# Designing a minibinder against archaeal GMP synthase subunit A

Our target was GMP synthase [glutamine-hydrolyzing] subunit A, from Archaea.

Target sequence: MKILVVDNGSQYAHRIYRTLQDLKAETKLVPNTTPVSELNCDGIVLSGSGVLLSAGAPMGNCKDYLDNFKGPILGICAGHQLIGEHFGGKISPASGNEGSTPEFGLTEITIDKENDLFKGIPAKISAWESHNDEISELPKDLESLAHSESCAVEALKHRKKPIYGIQFHPEVQHTQHGKDIYKNFIGIVKR

Starting minibinder: SATLDTEDEAFEFAEKVDQFVFDNFGDIVGYYIYEEDGKWIVILVVKEHQLDDVAEFVEELLAQR

A model of the two together, with the target as the first chain:
């Protein structure tokens, strides 16, 4: 069972790779320019980006993967936001809302619905956030799985396709149960 | 940046620097890891106000090798 990490230029993409490696998944970082026909794997993880999605983050072929890759897909941070946008949602900077400034750090996440991605995860966890953009409108084909006080969509799943997104960073060692979330994704890929 | 002999050493180095930054600044460190000429290069991304402390910690960490 092989899971590729699609590198969108994130400072955290190597943490995703390391986490999957530590969980004994066969894994490799690949450029986001990799043709979908060359994704020789059972599942993929779309990394975040060092550039805001609203500022034109170079997400390569990721939209093609969302349409044409047949296995499960997990998007992290900018990858999560791309999923939202791709299926008809809206991405907005969070920094202008309620006078808040861009911040990162530990944030309490409430998991709203039982699902296979968060199986066995406590309803409330502390998770590392590092984002300026967020999904502001969720399209009908996507379901919200989690929220925080400051972000309405902290996780999502596609209602029909095995496509999942997480706004926070489970690959950061300070995220509670972060490895368990990736282990659950490995379980999804194995089905 | 640092240069290590194996992939595991490179990740362990990055993880130790990350823990230092978390303990002292309540923050995490960005990093990139790649292989070049049989060595593993770690590029750390730190904020300007962290730089002197991180550089000192890195020097001490590498001196222990």
């Amino acid at each position: 069972m092989k899971i590729l990490v699609v590198d969108n230029g994130s400072q955290y993409a190597h943490r995703i790779y390391r986490t999957l490696q530590d969980l004994k998944a066969e894994t490799k970082l690949v450029p986001n320019t990799t043709p979908v026909s060359e994704l020789n794997c059972d599942g993929i993880v779309l990394s975040g980006s060092g550039v805001l999605l609203s500022a034109g983050a170079p997400m390569g072929n990721c939209k093609d993967y969302l349409d044409n890759f047949k296995g499960p897909i997990l998007g992290i941070c900018a990858g999560h936001q791309l999923i939202g946008e791709h299926f008809g949602g809206k991405i907005s900077p969070a920094s202008g809302n309620e006078g808040s400034t861009p911040e990162f750090g530990l944030t309490e996440i409430t998991i709203d619905k039982e699902n296979d991605l968060f199986k066995g995860i406590p309803a409330k966890i502390s998770a590392w956030e590092s984002h300026n953009d967020e999904i502001s409108e969720l399209p009908k084909d996507l379901e919200s799985l989690a929220h925080s006080e400051s972000c309405a969509v902290e996780a999502l799943k596609h209602r029909k396709k095995p496509i999942y997104g997480i706004q926070f960073h489970p690959e950061v060692q300070h995220t509670q149960h972060g490895k368990d979330i990736y282990k659950n994704f490995i379980g999804i890929v194995k089905r | 940046s640092a240069t290590l002999d194996t992939e595991d050493e490179a990740f362990e180095f990055a993880e130790k620097v990350d823990q230092f930054v978390f303990d002292n600044f309540g923050d995490i460190v960005g990093y990139y890891i790649y292989e070049e000429d049989g060595k593993w290069i770690v590029i750390l991304v730190v904020k300007e106000h962290q730089l002197d402390d991180v550089a000192e910690f890195v020097e001490e960490l590498l001196a222990q090798r």

Every structure and outcome here was computed, so what I say about binding is a prediction with no affinity measurement behind it.

## D to Y at position 18, F to L at position 22

The first step changed D to Y at position 18 and F to L at position 22, and the pair ranked far lower than the starting design. Both positions lay in the binder's first helix, where D18 had formed a salt bridge with the target's R15 and F22 had rested against its W128 and H174. Tyrosine removed the charge, and leucine the aromatic ring. Either loss could have mattered, but the variant could not be placed reliably on the target.

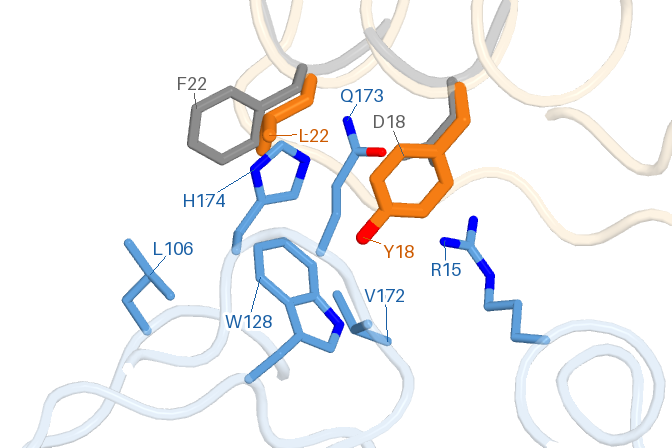
D to Y at 18 and F to L at 22, overlaid on the earlier pose near target R15, W128 and H174, with old side chains gray, new ones orange and target residues blue. Throughout, dashed lines are the polar contacts of just the one model drawn; the text follows the consensus of the predictions, so the two can differ.

## E to D at position 15, I to V at position 33

Next came E to D at position 15 and I to V at position 33, which left the ranking about level. In the helix, E15 had paired with the target's R18 while sitting near its negatively charged D22. The shorter aspartate gave up both, so perhaps a lost attraction and a lost repulsion cancelled. In the second strand, valine kept the backbone hydrogen bond to target H14. We stayed with the starting design.

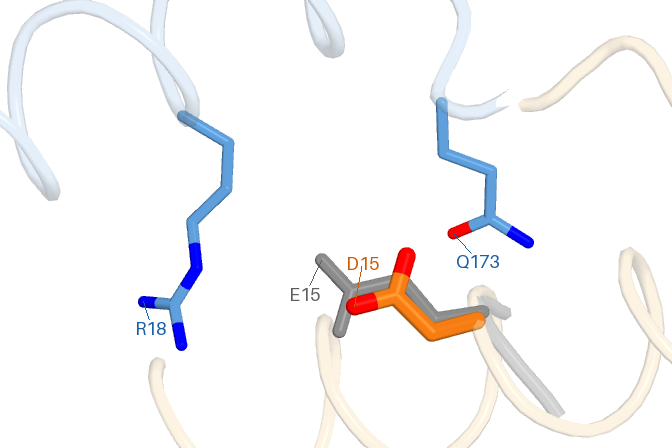
E to D at position 15, with target R18 and Q173.

## Q to E at position 19, I to V at position 43

The calculation favored Q to E at position 19 together with I to V at position 43. The helix residue Q19 had hydrogen-bonded to the target's Q173, whereas glutamate made no lasting contact. Position 43, in the third strand, had none before or after. So the contacts did not explain the gain, and neither substitution could claim it alone. Both were carried forward.

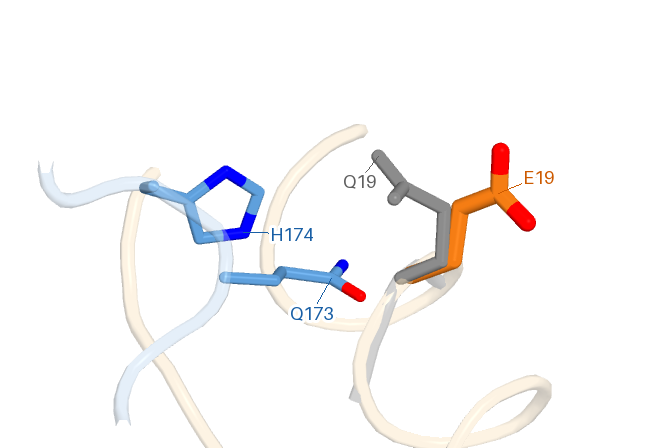
Q to E at position 19, with target Q173 and H174.

## F to M at position 22, G to Q at position 30

Changing F to M at position 22 and G to Q at position 30 ranked lower than the best design so far. Methionine still lay against the target's W128 and H174, and glutamine pressed on target Q11, which glycine had only grazed. The helix even gained hydrogen bonds to target Q173.

But look at the second strand. The binder's Y31 lost its backbone hydrogen bond with target Q11, and both Y31 and Y32 came away from target H14. The new side chain at 30 may have displaced the strand, though I could not clear methionine of blame.

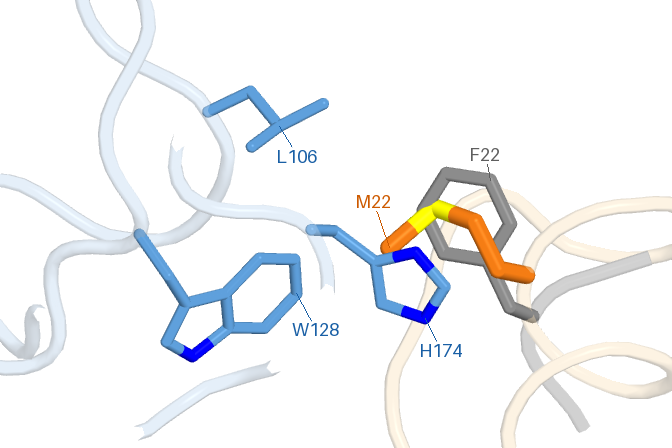
F to M at position 22, with target L106, W128 and H174.

## E to V at position 7, Y to Q at position 31

With E to V at position 7 and Y to Q at position 31, the design was strongly disfavored, and no trustworthy complex emerged. The helix residue E7 had hydrogen-bonded to the target's Y17 and Q21, which a valine side chain cannot do. The strand residue Y31 had covered target H14 and R15. Glutamine could in principle keep the backbone bond to target Q11, but offered no ring for packing.

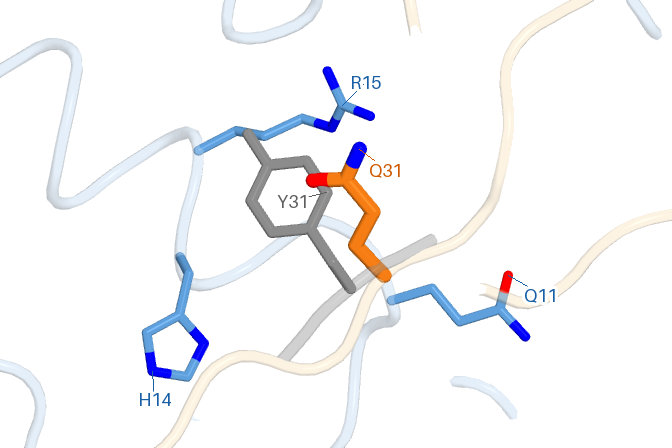
Y to Q at position 31, with target Q11, H14 and R15.

## E to R at position 19, F to Y at position 22

The ranking hardly moved for E to R at position 19 with F to Y at position 22. Arginine merely brushed the target's Q173, and tyrosine packed against target W128 and H174 as phenylalanine had. That a charge reversal passed so quietly suggested position 19 had no strong need for an acid. Neither substitution was kept.

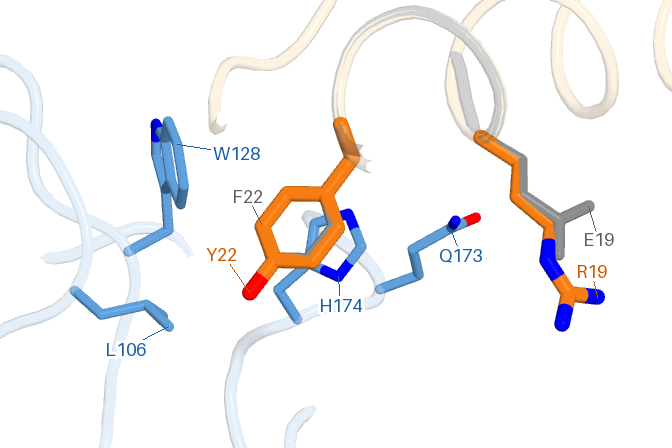
F to Y at 22 and E to R at 19, with target L106, W128, Q173 and H174.

## F to S at position 11

On its own, F to S at position 11 was disfavored by the calculation. From the binder's helix, the phenylalanine had spanned the target's H14, Y17 and R18. Serine hydrogen-bonded to that histidine and still touched the arginine, but no longer reached the tyrosine. Elsewhere, amid other shifts, the binder's E7 lost its bond to target Q21 and F22 left target W128. A new hydrogen bond apparently could not replace a broad ring at this spot.

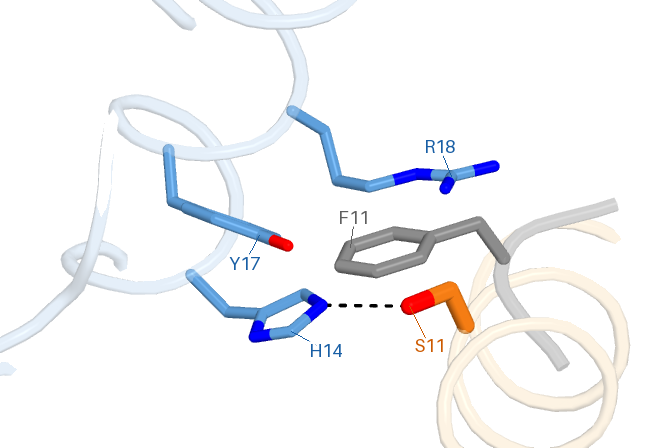
F to S at position 11, with target H14, Y17 and R18.

## V to P at position 29

V to P at position 29 ranked higher and became the best design so far. This residue sat in the loop before the second strand, and its backbone hydrogen bond to the target's R15 survived. The gains appeared in the helix: the binder's E15 and D18 now packed against target Q173, and D18 hydrogen-bonded to target H174. Proline restricts the backbone, so my inference was that it held the loop in a shape that seated the helix better.

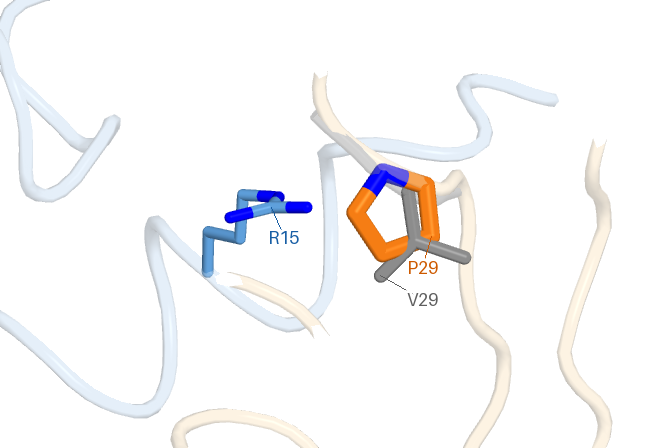
V to P at position 29, with target R15.

## E to I at position 7, F to Y at position 22

A large drop in rank followed E to I at position 7 with F to Y at position 22. Isoleucine made none of glutamate's hydrogen bonds and scarcely reached the target's Y17. Where F22 had by now been touching target L106, W128 and H174, tyrosine retained only H174. The helix contacts that had arrived with proline vanished too. Since tyrosine had been tolerated earlier, I suspected position 7, although that earlier step had a different background and partner substitution.

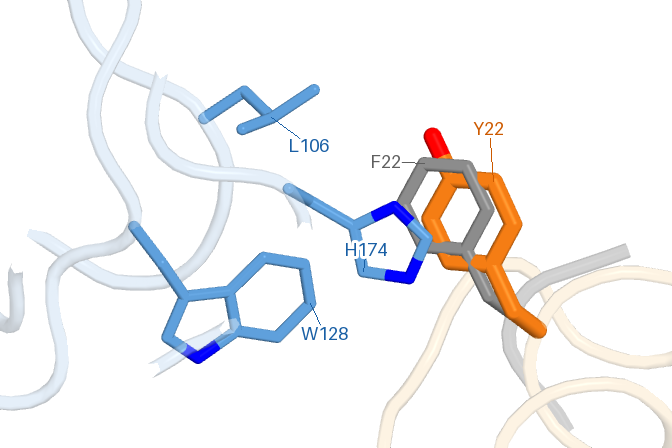
F to Y at position 22, with target L106, W128 and H174.

## I to V at position 33

Taken alone, I to V at position 33 was neither favored nor disfavored. The hydrogen bond to the target's H14 persisted, as you would expect of one made through the backbone. The binder's Y31 stopped packing on that histidine at no evident cost. Isoleucine stayed in place.

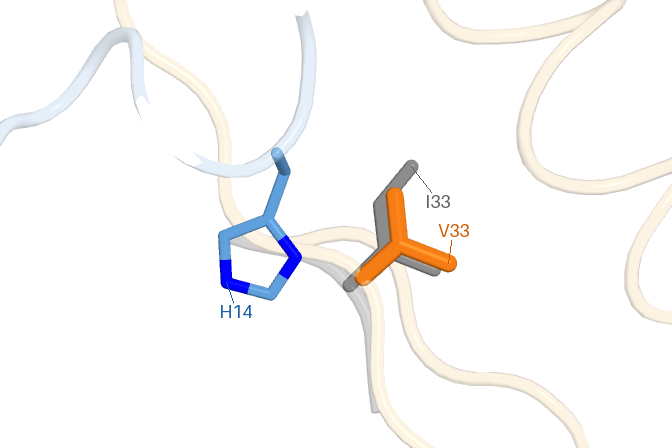
I to V at position 33, with target H14.

## P to Q at position 29

The calculation strongly disfavored P to Q at position 29. Glutamine preserved the backbone bond to the target's R15, and the binder's I28 gained contact with target H174. Yet E15 and D18 in the helix lost the very contacts with target Q173 and H174 that proline had brought. Valine, proline and glutamine all made the same local bond, so what separated them was probably their influence on the loop's shape.

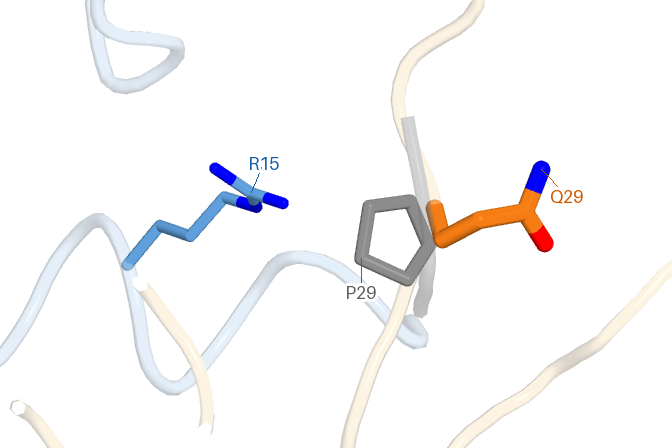
P to Q at position 29, with target R15.

## T to V at position 3, I to V at position 33

Pairing T to V at position 3 with I to V at position 33 raised the ranking, and both were carried forward. Position 3, in the first strand, made no persistent target contact in either form. V33 kept its backbone bond to target H14, and the binder's Y31 again let go of that residue. Because valine at 33 alone had changed little, the gain pointed to position 3 or to the combination. Valine suits strands and may have steadied the fold, but the contacts offered no explanation.

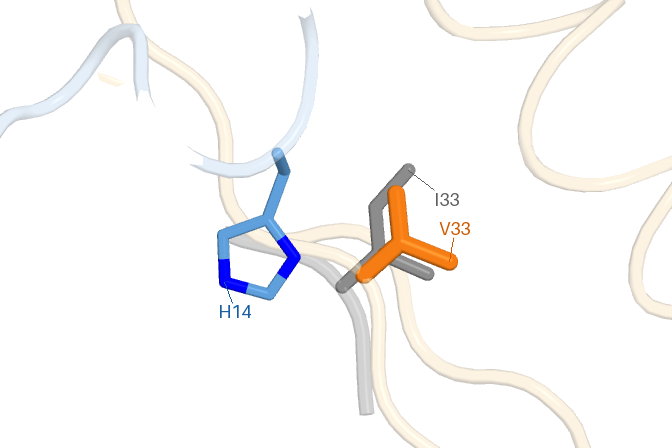
I to V at position 33, with target H14.

## Y to N at position 32

Y to N at position 32 ranked below the best design so far. This second-strand tyrosine had lain against the target's Q11 and H14. Asparagine stayed on the histidine and added a hydrogen bond to it, but lost the glutamine. As at position 11, a small polar side chain seemed a poor trade for a ring's reach.

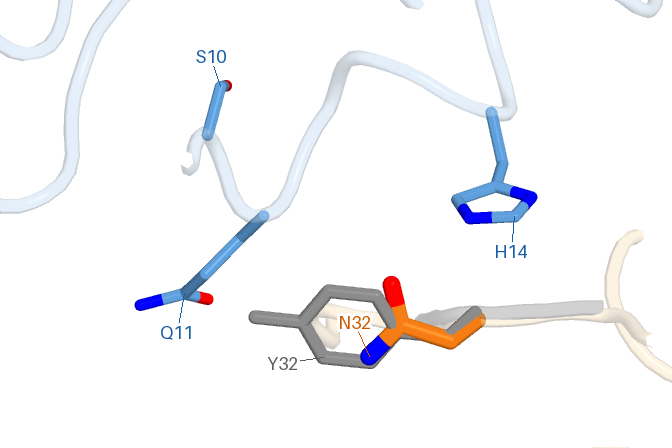
Y to N at position 32, with target S10, Q11 and H14.

## F to L at position 11, D to T at position 27

The design fell far down the ranking with F to L at position 11 and D to T at position 27, leaving no dependable pose to inspect. Leucine was hydrophobic but lacked the flat face that F11 had presented to the target's H14, Y17 and R18. The loop residue D27 had only skimmed target W128. That made position 11 a natural suspect, though threonine could also have disturbed the loop.

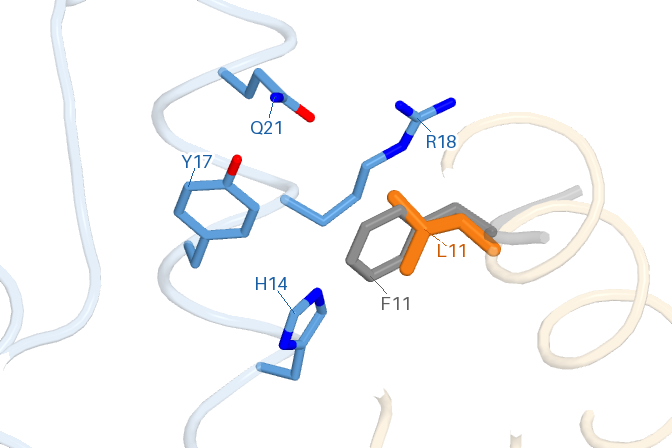
F to L at position 11, with target H14, Y17, R18 and Q21.

## D to A at position 8, V to I at position 45

D to A at position 8, combined with V to I at position 45, was disfavored. Alanine removed the helix's salt bridge from position 8 to the target's R18, while isoleucine in the third strand packed on target Q11 as valine had. The missing charge pair was the likelier cause, but the two substitutions were not tested separately.

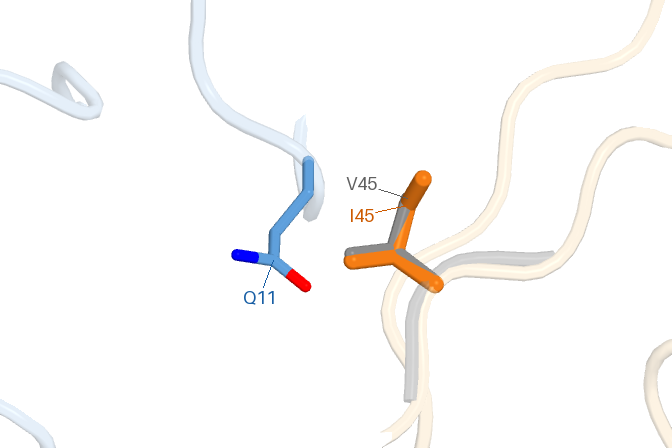
V to I at position 45, with target Q11.

## D to Q at position 18

The single substitution D to Q at position 18 ranked far lower, and the model could not settle on a credible complex. The aspartate had formed a salt bridge with the target's R15, packed on its Q173 and hydrogen-bonded to its H174. Glutamine is polar, but longer and uncharged. The site therefore appeared to need the negative charge, the short reach or both, consistent with the earlier drop involving tyrosine here.

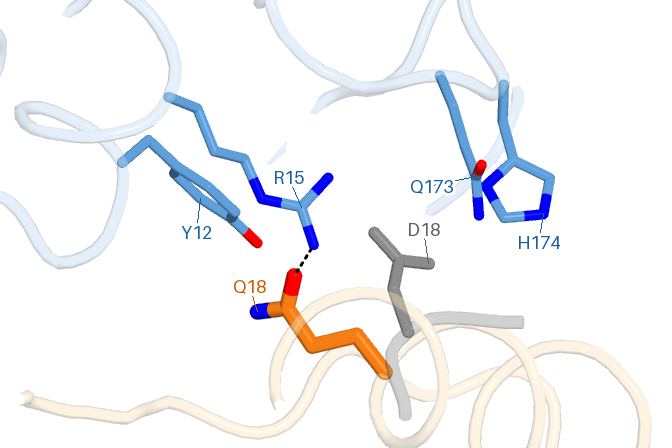
D to Q at position 18, with target Y12, R15, Q173 and H174.

## What the predictions favored

The best design overall carried T to V at position 3, Q to E at 19, V to P at 29, I to V at 33 and I to V at 43. It ranked far above the start, with a confidently predicted interface.

Final sequence: SAVLDTEDEAFEFAEKVDEFVFDNFGDIPGYYVYEEDGKWIVVLVVKEHQLDDVAEFVEELLAQR

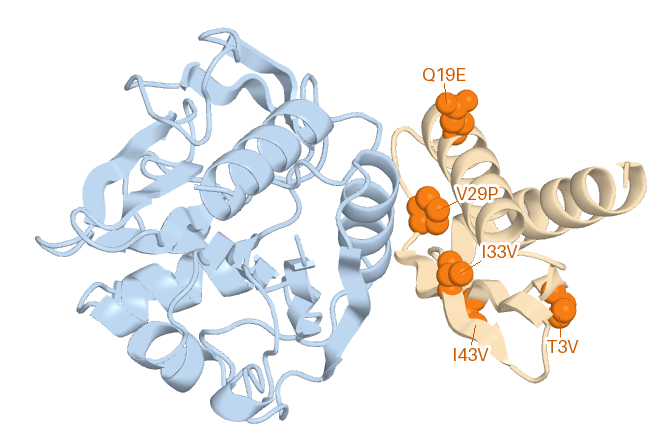
The final complex, with the target pale blue, the binder pale orange and side chains that differ from the start as orange spheres.

So what did this target want? The predictions favored acids and aromatic rings along the binder's helix. The clearest cases were D18, facing the target's R15, and F11, covering its H14, Y17 and R18. Paired substitutions gave weaker support to D8 against target R18, E7 against target Y17 and Q21, and a ring at 22 against target W128 and H174.

In the loop, they favored proline at 29, beside an untested I28 that packed on target Y12, W128 and V172. The second strand offered backbone hydrogen bonds from 31 and 33 to target Q11 and H14, with Y32 covering both. Positions 15, 19 and 33 looked tolerant.

The calculation argued against removing the acids at 7, 8 and 18, trading the rings at 11 and 32 for small polar groups, putting glutamine at 29, and possibly adding bulk at 30. Extra hydrogen bonds did not ensure a higher rank, while the predicted gains came from modest substitutions that left the main anchors in place.